# Mutating an antibody Fv against a YafQ family toxin

The target was a type II toxin-antitoxin system YafQ family toxin from Levilactobacillus.

Target sequence: MTKIKIRQTRTFKRELKTLGKQHYPVSLIADCIQAIVTKDNAKKARIHDHALQGQWQGFREFHPARLQKHHGHYDGWIVIYQIDQSILTLTLVTTGSHDVLRIKKKSSF

Starting Fv, with heavy (HC) and light (LC) chains each numbered sequentially: VH: EVQLVESGGGLVQPGGSLRLSCAASGFNLELFRIHWVRQAPGKGLEWVASILPFLDETYYADSVKGRFTISADTSKNTAYLQMNSLRAEDTAVYYCARAKGAYPTGLLLLYWGQGTLVTVSS VL: DIQMTQSPSSLSASVGDRVTITCRASQSIYNYLAWYQQKPGKAPKLLIYSATSLQSGVPSRFSGSRSGTDFTLTISSLQPEDFATYYCQQYYSTSNVQLTFGQGTKVEIK

Predicted starting complex, target first:
Amino acid sequence: MTKIKIRQTRTFKRELKTLGKQHYPVSLIADCIQAIVTKDNAKKARIHDHALQGQWQGFREFHPARLQKHHGHYDGWIVIYQIDQSILTLTLVTTGSHDVLRIKKKSSF
Amino acid sequence: EVQLVESGGGLVQPGGSLRLSCAASGFNLELFRIHWVRQAPGKGLEWVASILPFLDETYYADSVKGRFTISADTSKNTAYLQMNSLRAEDTAVYYCARAKGAYPTGLLLLYWGQGTLVTVSS
Amino acid sequence: DIQMTQSPSSLSASVGDRVTITCRASQSIYNYLAWYQQKPGKAPKLLIYSATSLQSGVPSRFSGSRSGTDFTLTISSLQPEDFATYYCQQYYSTSNVQLTFGQGTKVEIK
């Protein structure tokens, strides 16, 4: 298995800390990244890992809470990320509610 | 194949220090919760510490807080347990274990190393 | 602290016997209970998680159950390779991650 480097933006680190204090199950992100980098198609489908369109073209998102059997409270929680295969790097860009896609600009990252 | 190999055990005097290593292969250590569990001779299992390197999140049993430090070097795919101010009651086989996942299975110990013996004696 | 009390501390049984080991939690831990098997000189092996779920590769003669804070590991027909010590483990985590093992039950085969 080719080892991919995992990087977090400063914004992502700050948002993750905030979500942790709000008792979001933030460790699920590690399980999701594992599924993505090992190409576990069942888990990738379960978390709705997919490419984004429009102003977010070139980025991807997933829903970490969907790895749990009951996820209604946190179902709106997303993670936006980017993979650059040329440098074997997965970058965790931003996380939060779906409003992230509407409020933030990809140029900020 | 997932493997964990502990090293660094040995004989140490009370008050001394020792660092254990847990070399991981077959998985990315950063993405899994790693635990140290010890077993004194003829006794049961006792959880010692855990780390999820992705979050730099650590927890310790009360019996070792302030004396032991768990850490990870993701570039070497290795976890460590720094043990300071060692006492006779710290004598045990120390196992490194990988959790089944990060959450909610991060506390289920699926893969275990062979163990390394630490003896604290005058 | 959540205490886990296992019973019995040891037992002797014949091949083919049904063996039952009990673990009681000092407070509610819901289904966050695992069972491990450990043979002499070896690391523990996960058998059961979530109180009743069989880990992959574990023989179907092993089963787990829950009644309130009482948890049971059952071996329906004891085999010679089942000579071991068995541990329960709680993993109910709220705001403070904590793992607690029972003291163990040694199963000896007559």

All structures and binding effects described here were predicted, and none was measured.

## Round 1: HC F to V at position 32 and F to I at position 54

HC F32 rested against target Q34. HC F54 lay among target Q8, I29, A30, I33 and L92, with a backbone hydrogen bond to Q8. The prediction for this pair was that binding fell sharply from the starting level.

The variant could not be placed reliably on the target. Isoleucine may have filled the largely nonpolar patch less well than the HC F54 ring, although either mutation could have been responsible. The starting Fv remained the working design.

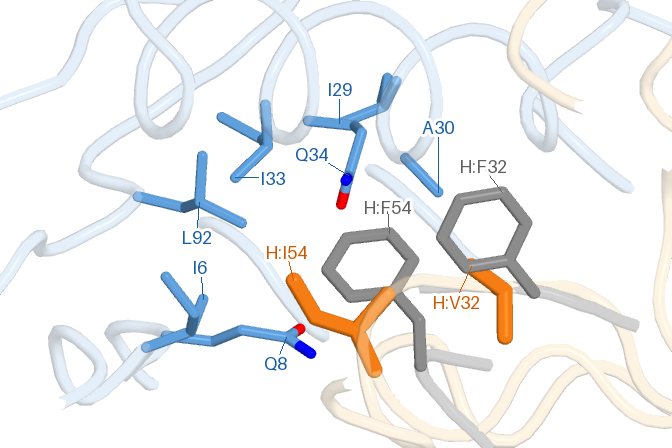
HC F to V at position 32 and F to I at position 54, with old side chains gray, new ones orange, and target residues including Q8, I29, I33, Q34 and L92 blue. Each close-up shows one of several predicted models, with close polar atoms joined by dashes; some don't hold up in repeat predictions, and the text doesn't count them.

## Round 2: LC Y to G at position 30

LC Y30, in CDR-L1, had no persistent contact with the target. In the presence of glycine, predicted binding appeared enhanced, and the mutation entered the working design.

LC G30 made no lasting contact either, so the contacts did not explain the gain. An indirect effect of a smaller, more flexible residue was possible.

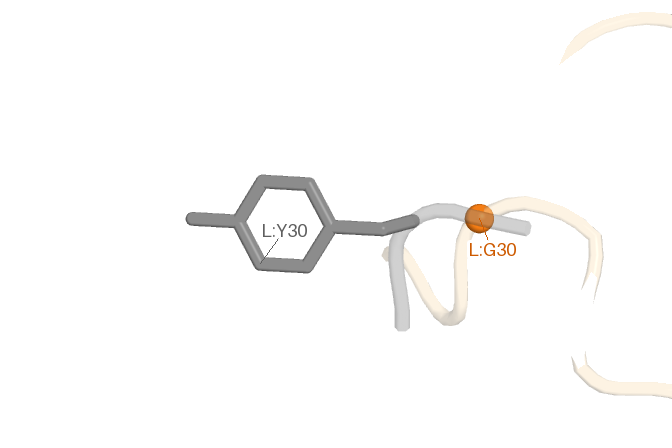
LC Y to G at position 30, with no target residue near enough to be drawn.

## Round 3: HC N to K at position 28 and P to R at position 104

HC N28, in CDR-H1, grazed target I4 and I6, while HC P104, in CDR-H3, had no regular partner. For this variant, modelled binding improved, and both mutations were kept.

HC K28 hydrogen-bonded to the backbone of target I4 and lay against I6, whereas HC R104 did not engage the target. Lysine, with a long aliphatic stem and a hydrogen-bonding tip, plausibly suited this N-terminal stretch, but its share of the gain was not isolated.

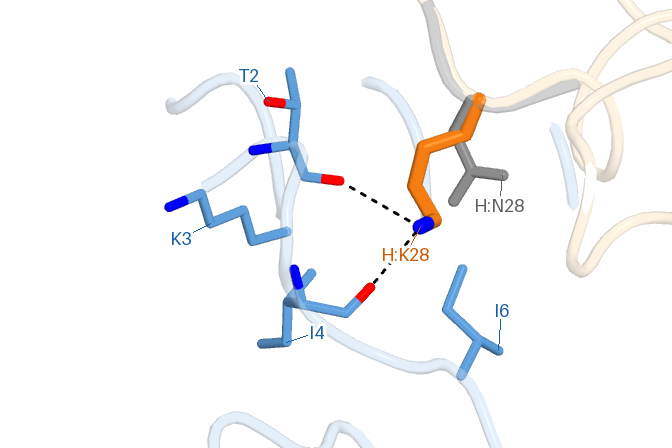
HC N to K at position 28, beside target T2, K3, I4 and I6.

## Round 4: HC L to Y at position 31 and Y to R at position 103

In the starting complex, HC L31 sat against target I6, A30, I33 and Q34. HC Y103 covered target P25, S27, L28 and Q68, with a backbone hydrogen bond to D31. Under these mutations, computed affinity went down steeply, and neither was kept.

No dependable binding geometry emerged. Tyrosine may have been too large for the leucine's place on the target helix, and arginine may have been a poor substitute for a ring lying on proline and leucine.

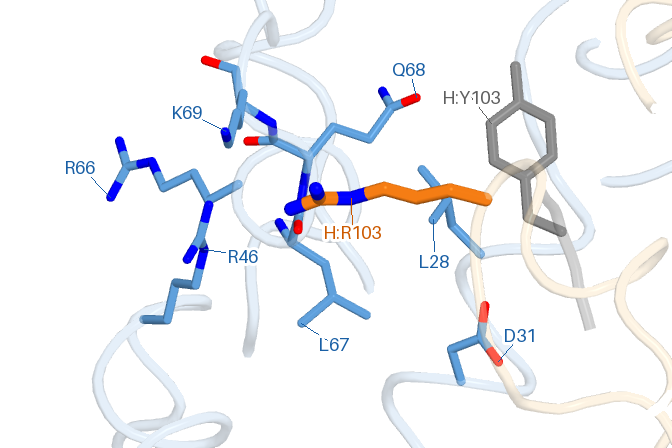
HC Y to R at position 103, laid onto the earlier design's pose near target L28, D31, R46, R66 and Q68.

## Round 5: HC F to A at position 32 and L to Y at position 108

HC F32 leaned on target Q34, and HC L108 had no stable target contact. With alanine and tyrosine in place, the binder was predicted to outperform the working design, and it took over that role.

HC A32 only brushed target Q34, and HC Y108 found no partner, but the surrounding interface shifted. HC K28 gained a backbone hydrogen bond to target Q34, HC E30 met target I6, and HC K100 came near the similarly charged target K43. HC L52 loosened from target S27, while HC F54 lost its bond to target Q8 and its contact with I33. Removing the ring may have let CDR-H1 settle more favorably, though the two mutations were not tested apart.

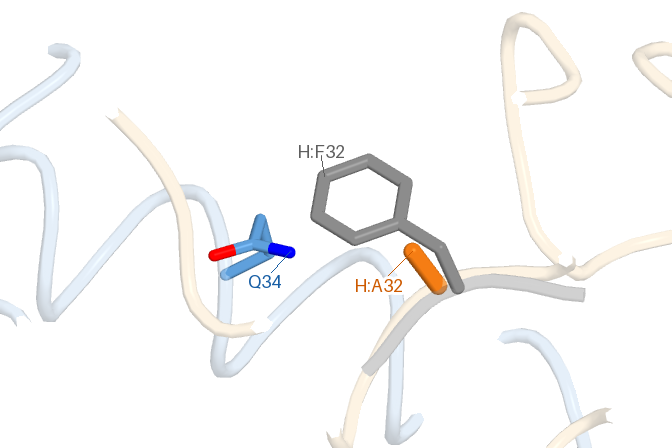
HC F to A at position 32, beside target Q34.

## Round 6: HC K to Q at position 28 and T to V at position 105

HC K28 now lay against target T2, hydrogen-bonded to the backbones of T2 and I4, and had its backbone bond to target Q34. HC T105 skimmed target Q68. In brief, the pair seemed to hurt predicted binding and was set aside.

HC Q28 kept the bonds to target I4 and Q34 and reached K3 and V37, while HC T74 gained a backbone bond to target K3. HC V105 remained marginal. The missing bond to target T2, or the lost positive charge, may have outweighed the added contacts.

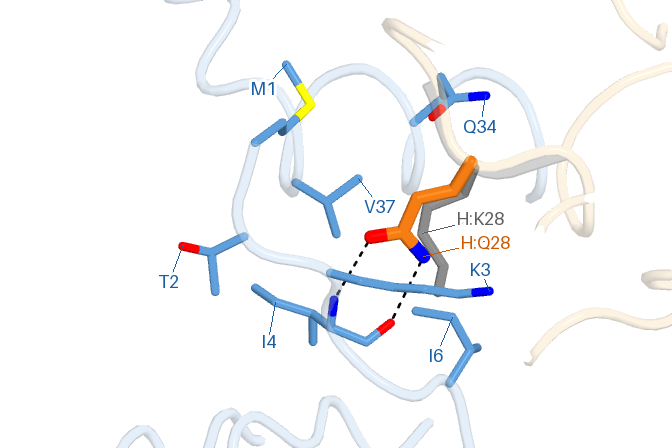
HC K to Q at position 28, with target T2, K3, I4, Q34 and V37.

## Round 7: HC G to S at position 26

HC G26 made only glancing contact with target T2 and T38. The computed verdict on serine was that binding stayed about level, so glycine was retained.

HC S26 met the same residues just as lightly, suggesting that its hydroxyl found no useful partner at this edge of the interface.

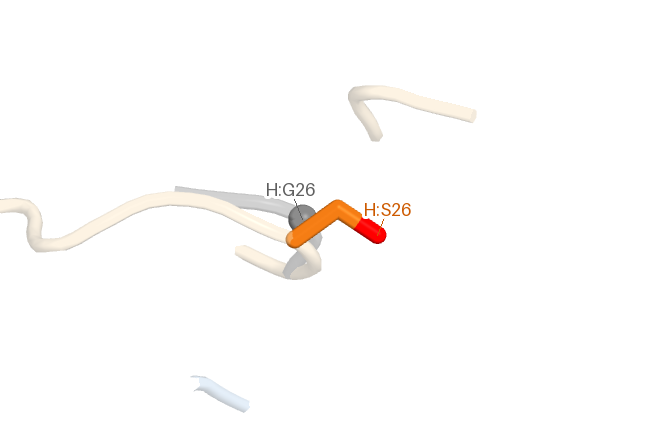
HC G to S at position 26, with no target residue near enough to be drawn.

## Round 8: HC G to A at position 26 and L to W at position 52

HC G26 bordered target T2 and T38, and HC L52, in CDR-H2, lightly touched target S27 and A30. Under the two mutations, predicted affinity held roughly steady, and the working design stood.

HC A26 remained peripheral. HC W52 pressed against target S27 and A30, but HC L55 and A102 lost their hold on S27, including the backbone bond from A102. The large indole apparently traded existing contacts for new ones.

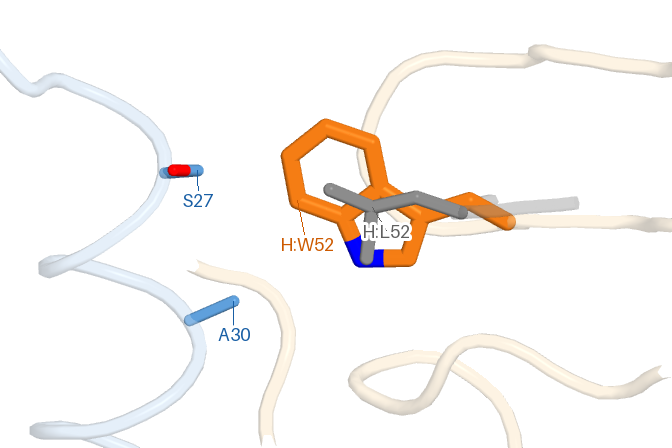
HC L to W at position 52, beside target S27 and A30.

## Round 9: HC E to V at position 30 and L to S at position 52

HC E30 rested on target I6, and HC L52 just reached target S27 and A30. For this variant, modelled binding deteriorated, and both mutations were dropped.

HC V30 still met target I6, now joined by HC L31, but HC S52 fell out of contact. Losing nonpolar bulk at HC position 52 may have left the loop less well supported, although removal of the glutamate could also have mattered.

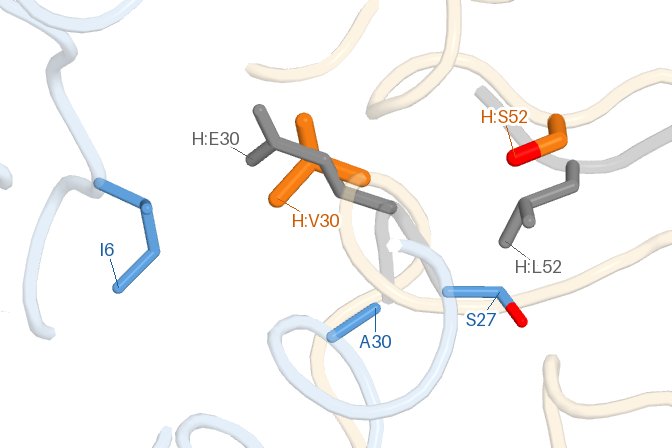
HC E to V at position 30 and L to S at position 52, with target I6, S27 and A30.

## Round 10: HC R to P at position 98 and A to D at position 102

HC R98 grazed target Q34. HC A102 nestled against target S27 and made backbone hydrogen bonds to S27 and D31. With proline and aspartate in place, the binder was predicted to fall far short of the working design, which was retained.

HC P98 had no lasting contact, and HC D102 merely brushed target L67. HC Y103 lost its bond to target D31, and HC K100 moved away from target K43. Repulsion between the new aspartate and target D31 was a plausible cause, as was distortion of the CDR-H3 base by proline.

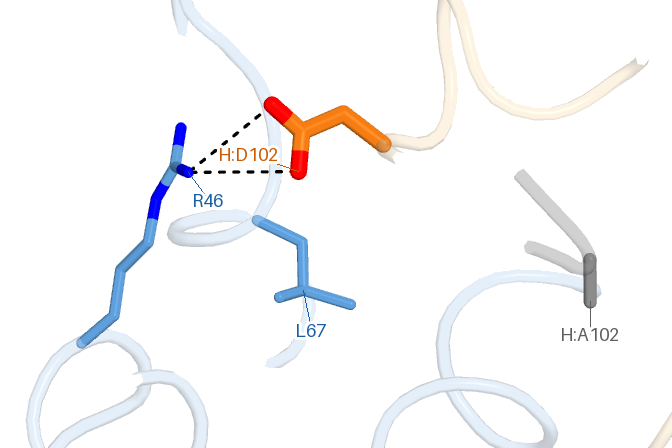
HC A to D at position 102, with the old binder laid onto the new pose near target R46 and L67.

## Round 11: HC A to L at position 32 and L to E at position 55

HC A32 lay at the fringe of target Q34, while HC L55 fitted against target L16, V26 and S27. In short, the pair seemed to hurt computed binding severely and was discarded.

The variant had no well-defined placement. Burying a carboxylate against leucine and valine would be costly, and renewed bulk at HC position 32 may have added to the penalty.

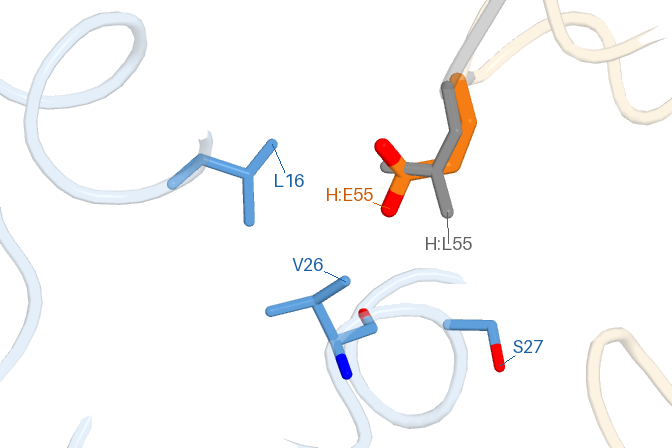
HC L to E at position 55, laid onto the earlier design's pose beside target L16, V26 and S27.

## Round 12: HC K to R at position 28 and Y to I at position 103

HC K28 bonded to target T2, I4 and Q34. HC Y103 spanned target P25, L28 and Q68 and bonded to D31. The prediction here was a large drop in binding, and neither mutation was adopted.

HC R28 kept the bonds to target I4 and Q34 and lay against I6 and Q34, but lost T2. HC L31 replaced HC E30 on target I6. HC I103 preserved the backbone bond to target D31, yet its side chain met only L28. Backbone bonding thus seemed insufficient without the ring's broad coverage, the link to target T2, or both.

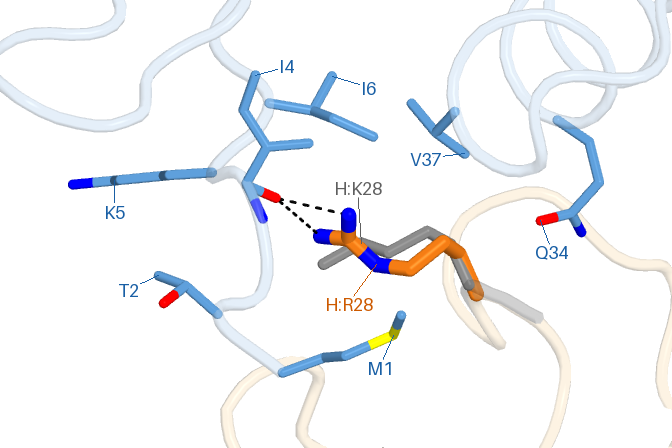
HC K to R at position 28, with target T2, I4, I6 and Q34.

## Round 13: HC G to N at position 26

HC G26 lay just within reach of target T2 and T38. In the presence of asparagine, predicted binding appeared essentially unaffected, and glycine stayed.

HC N26 kept the same faint contacts. As with serine and alanine, the position seemed to accept a modest side chain without profiting from it.

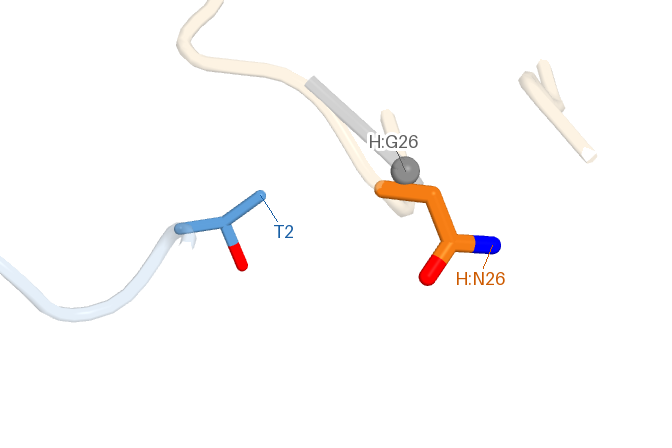
HC G to N at position 26, beside target T2.

## Round 14: HC L to Q at position 31 and A to Y at position 102

HC L31 lay along target A30, I33 and Q34, and HC A102 held target S27 and D31. For this variant, modelled binding deteriorated greatly, so the working design was unchanged.

No trustworthy complex was obtained. Glutamine may have put a polar amide on a mostly nonpolar helix face, while tyrosine may have crowded a site where the backbone needed to approach closely.

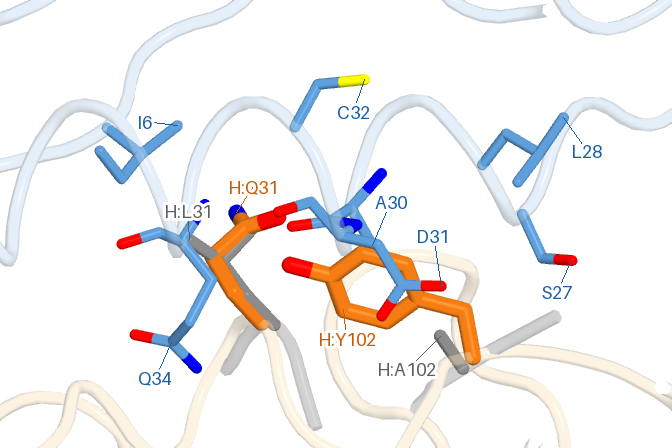
HC L to Q at position 31 and A to Y at position 102, laid onto the earlier design's pose near target S27, A30, D31 and Q34.

## Round 15: HC F to H at position 27 and L to I at position 52

HC F27 skimmed target T2, Q34 and T38, as HC L52 did target S27 and A30. Under these mutations, computed affinity went down markedly, and both were rejected.

HC H27 settled against target Q34, while HC I52 lost touch with the target. HC R33 bonded to target S27, and HC F54 regained its bond to target Q8 and reached F12. However, HC K28 lost its bond to target Q34, HC L55 left target S27, and HC K100 withdrew from target K43. The scattered changes suggested that one or both original residues helped to shape the loops.

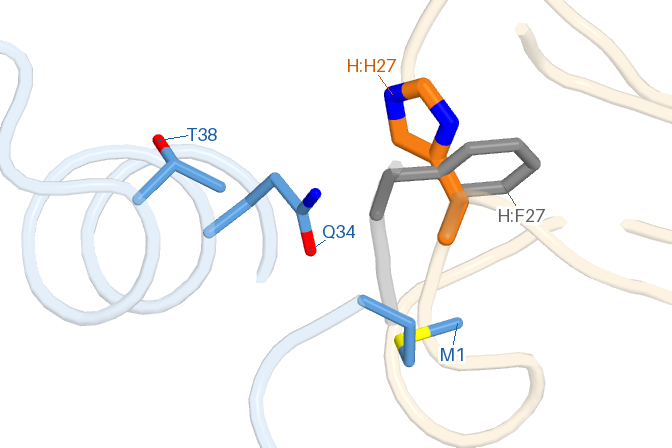
HC F to H at position 27, with target M1, Q34 and T38.

## Round 16: HC F to D at position 54 and Y to L at position 103

HC F54 occupied the patch formed by target L16, I29, A30 and L92. HC Y103 covered target P25, L28 and Q68 and bonded to D31. With both rings replaced, the binder was predicted to underperform the working design by a wide margin and was not kept.

Its position on the target was uncertain. Aspartate probably suited the hydrophobic patch poorly, and leucine may have lacked the reach of tyrosine.

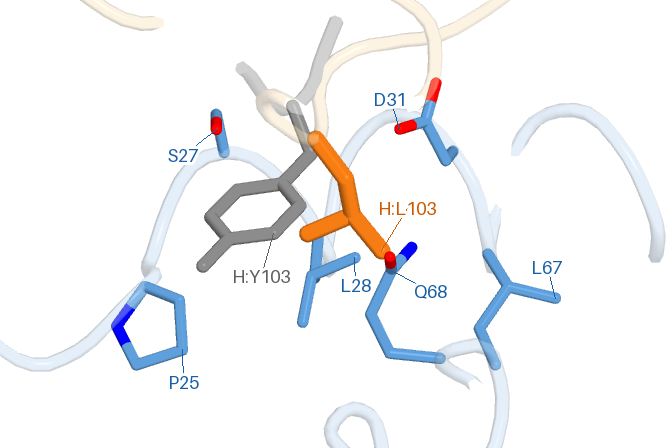
HC Y to L at position 103, laid onto the earlier design's pose near target P25, L28, D31 and Q68.

## Round 17: HC L to F at position 31 and A to R at position 102

HC L31 contacted target A30, I33 and Q34, and HC A102 sat close to target S27 and D31. Put briefly, the pair seemed to hurt predicted binding badly, and neither mutation was carried forward.

No reliable arrangement was found. Both replacements were larger than the originals, so crowding against the target helix was a reasonable inference.

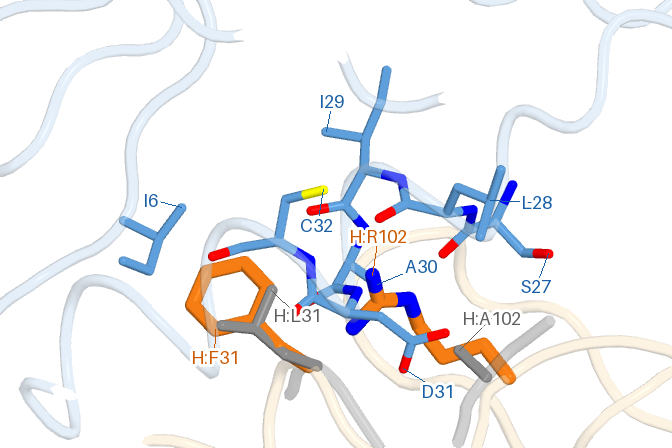
HC L to F at position 31 and A to R at position 102, laid onto the earlier design's pose near target I6, S27, A30 and D31.

## The resulting design

The best design was that of round 5, predicted to bind far better than the start and modelled with a confident interface. It carried LC Y to G at position 30 and, in the HC, N to K at position 28, F to A at position 32, P to R at position 104 and L to Y at position 108.

Final sequence: VH: EVQLVESGGGLVQPGGSLRLSCAASGFKLELARIHWVRQAPGKGLEWVASILPFLDETYYADSVKGRFTISADTSKNTAYLQMNSLRAEDTAVYYCARAKGAYRTGLYLLYWGQGTLVTVSS VL: DIQMTQSPSSLSASVGDRVTITCRASQSIGNYLAWYQQKPGKAPKLLIYSATSLQSGVPSRFSGSRSGTDFTLTISSLQPEDFATYYCQQYYSTSNVQLTFGQGTKVEIK

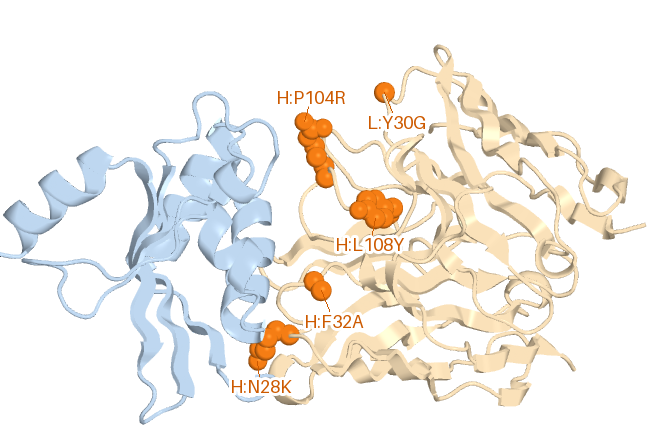
The whole final complex, with the target pale blue, the binder pale orange, and side chains that differ from the start as orange spheres.

## What the predictions favored

The predictions favored an HC interface centered on the target helix from V26 to Q34. Because most mutations came in pairs, the preferences at individual positions remained inferences.

Nonpolar surfaces called for well-fitted hydrophobic side chains: HC L31 against target A30 and I33, aromatic HC F54 among target L16, I29, A30 and L92, and HC L55 against target L16 and V26. In CDR-H3, small HC A102 allowed backbone bonds to target S27 and D31, while the HC Y103 ring spanned target P25, L28 and Q68. Lysine was preferred at HC position 28, where it reached the target's N-terminal backbone, and alanine at HC position 32. Glycine at LC position 30 helped without direct contact, and HC position 26 tolerated every residue tried.

The predictions argued against acidic residues at HC positions 54, 55 and 102, added bulk at HC positions 31 and 102, a polar residue at HC position 31, and loss of the ring at HC position 54 or 103. They also favored keeping HC F27 and L52, which may have supported the binding loops despite making little contact themselves.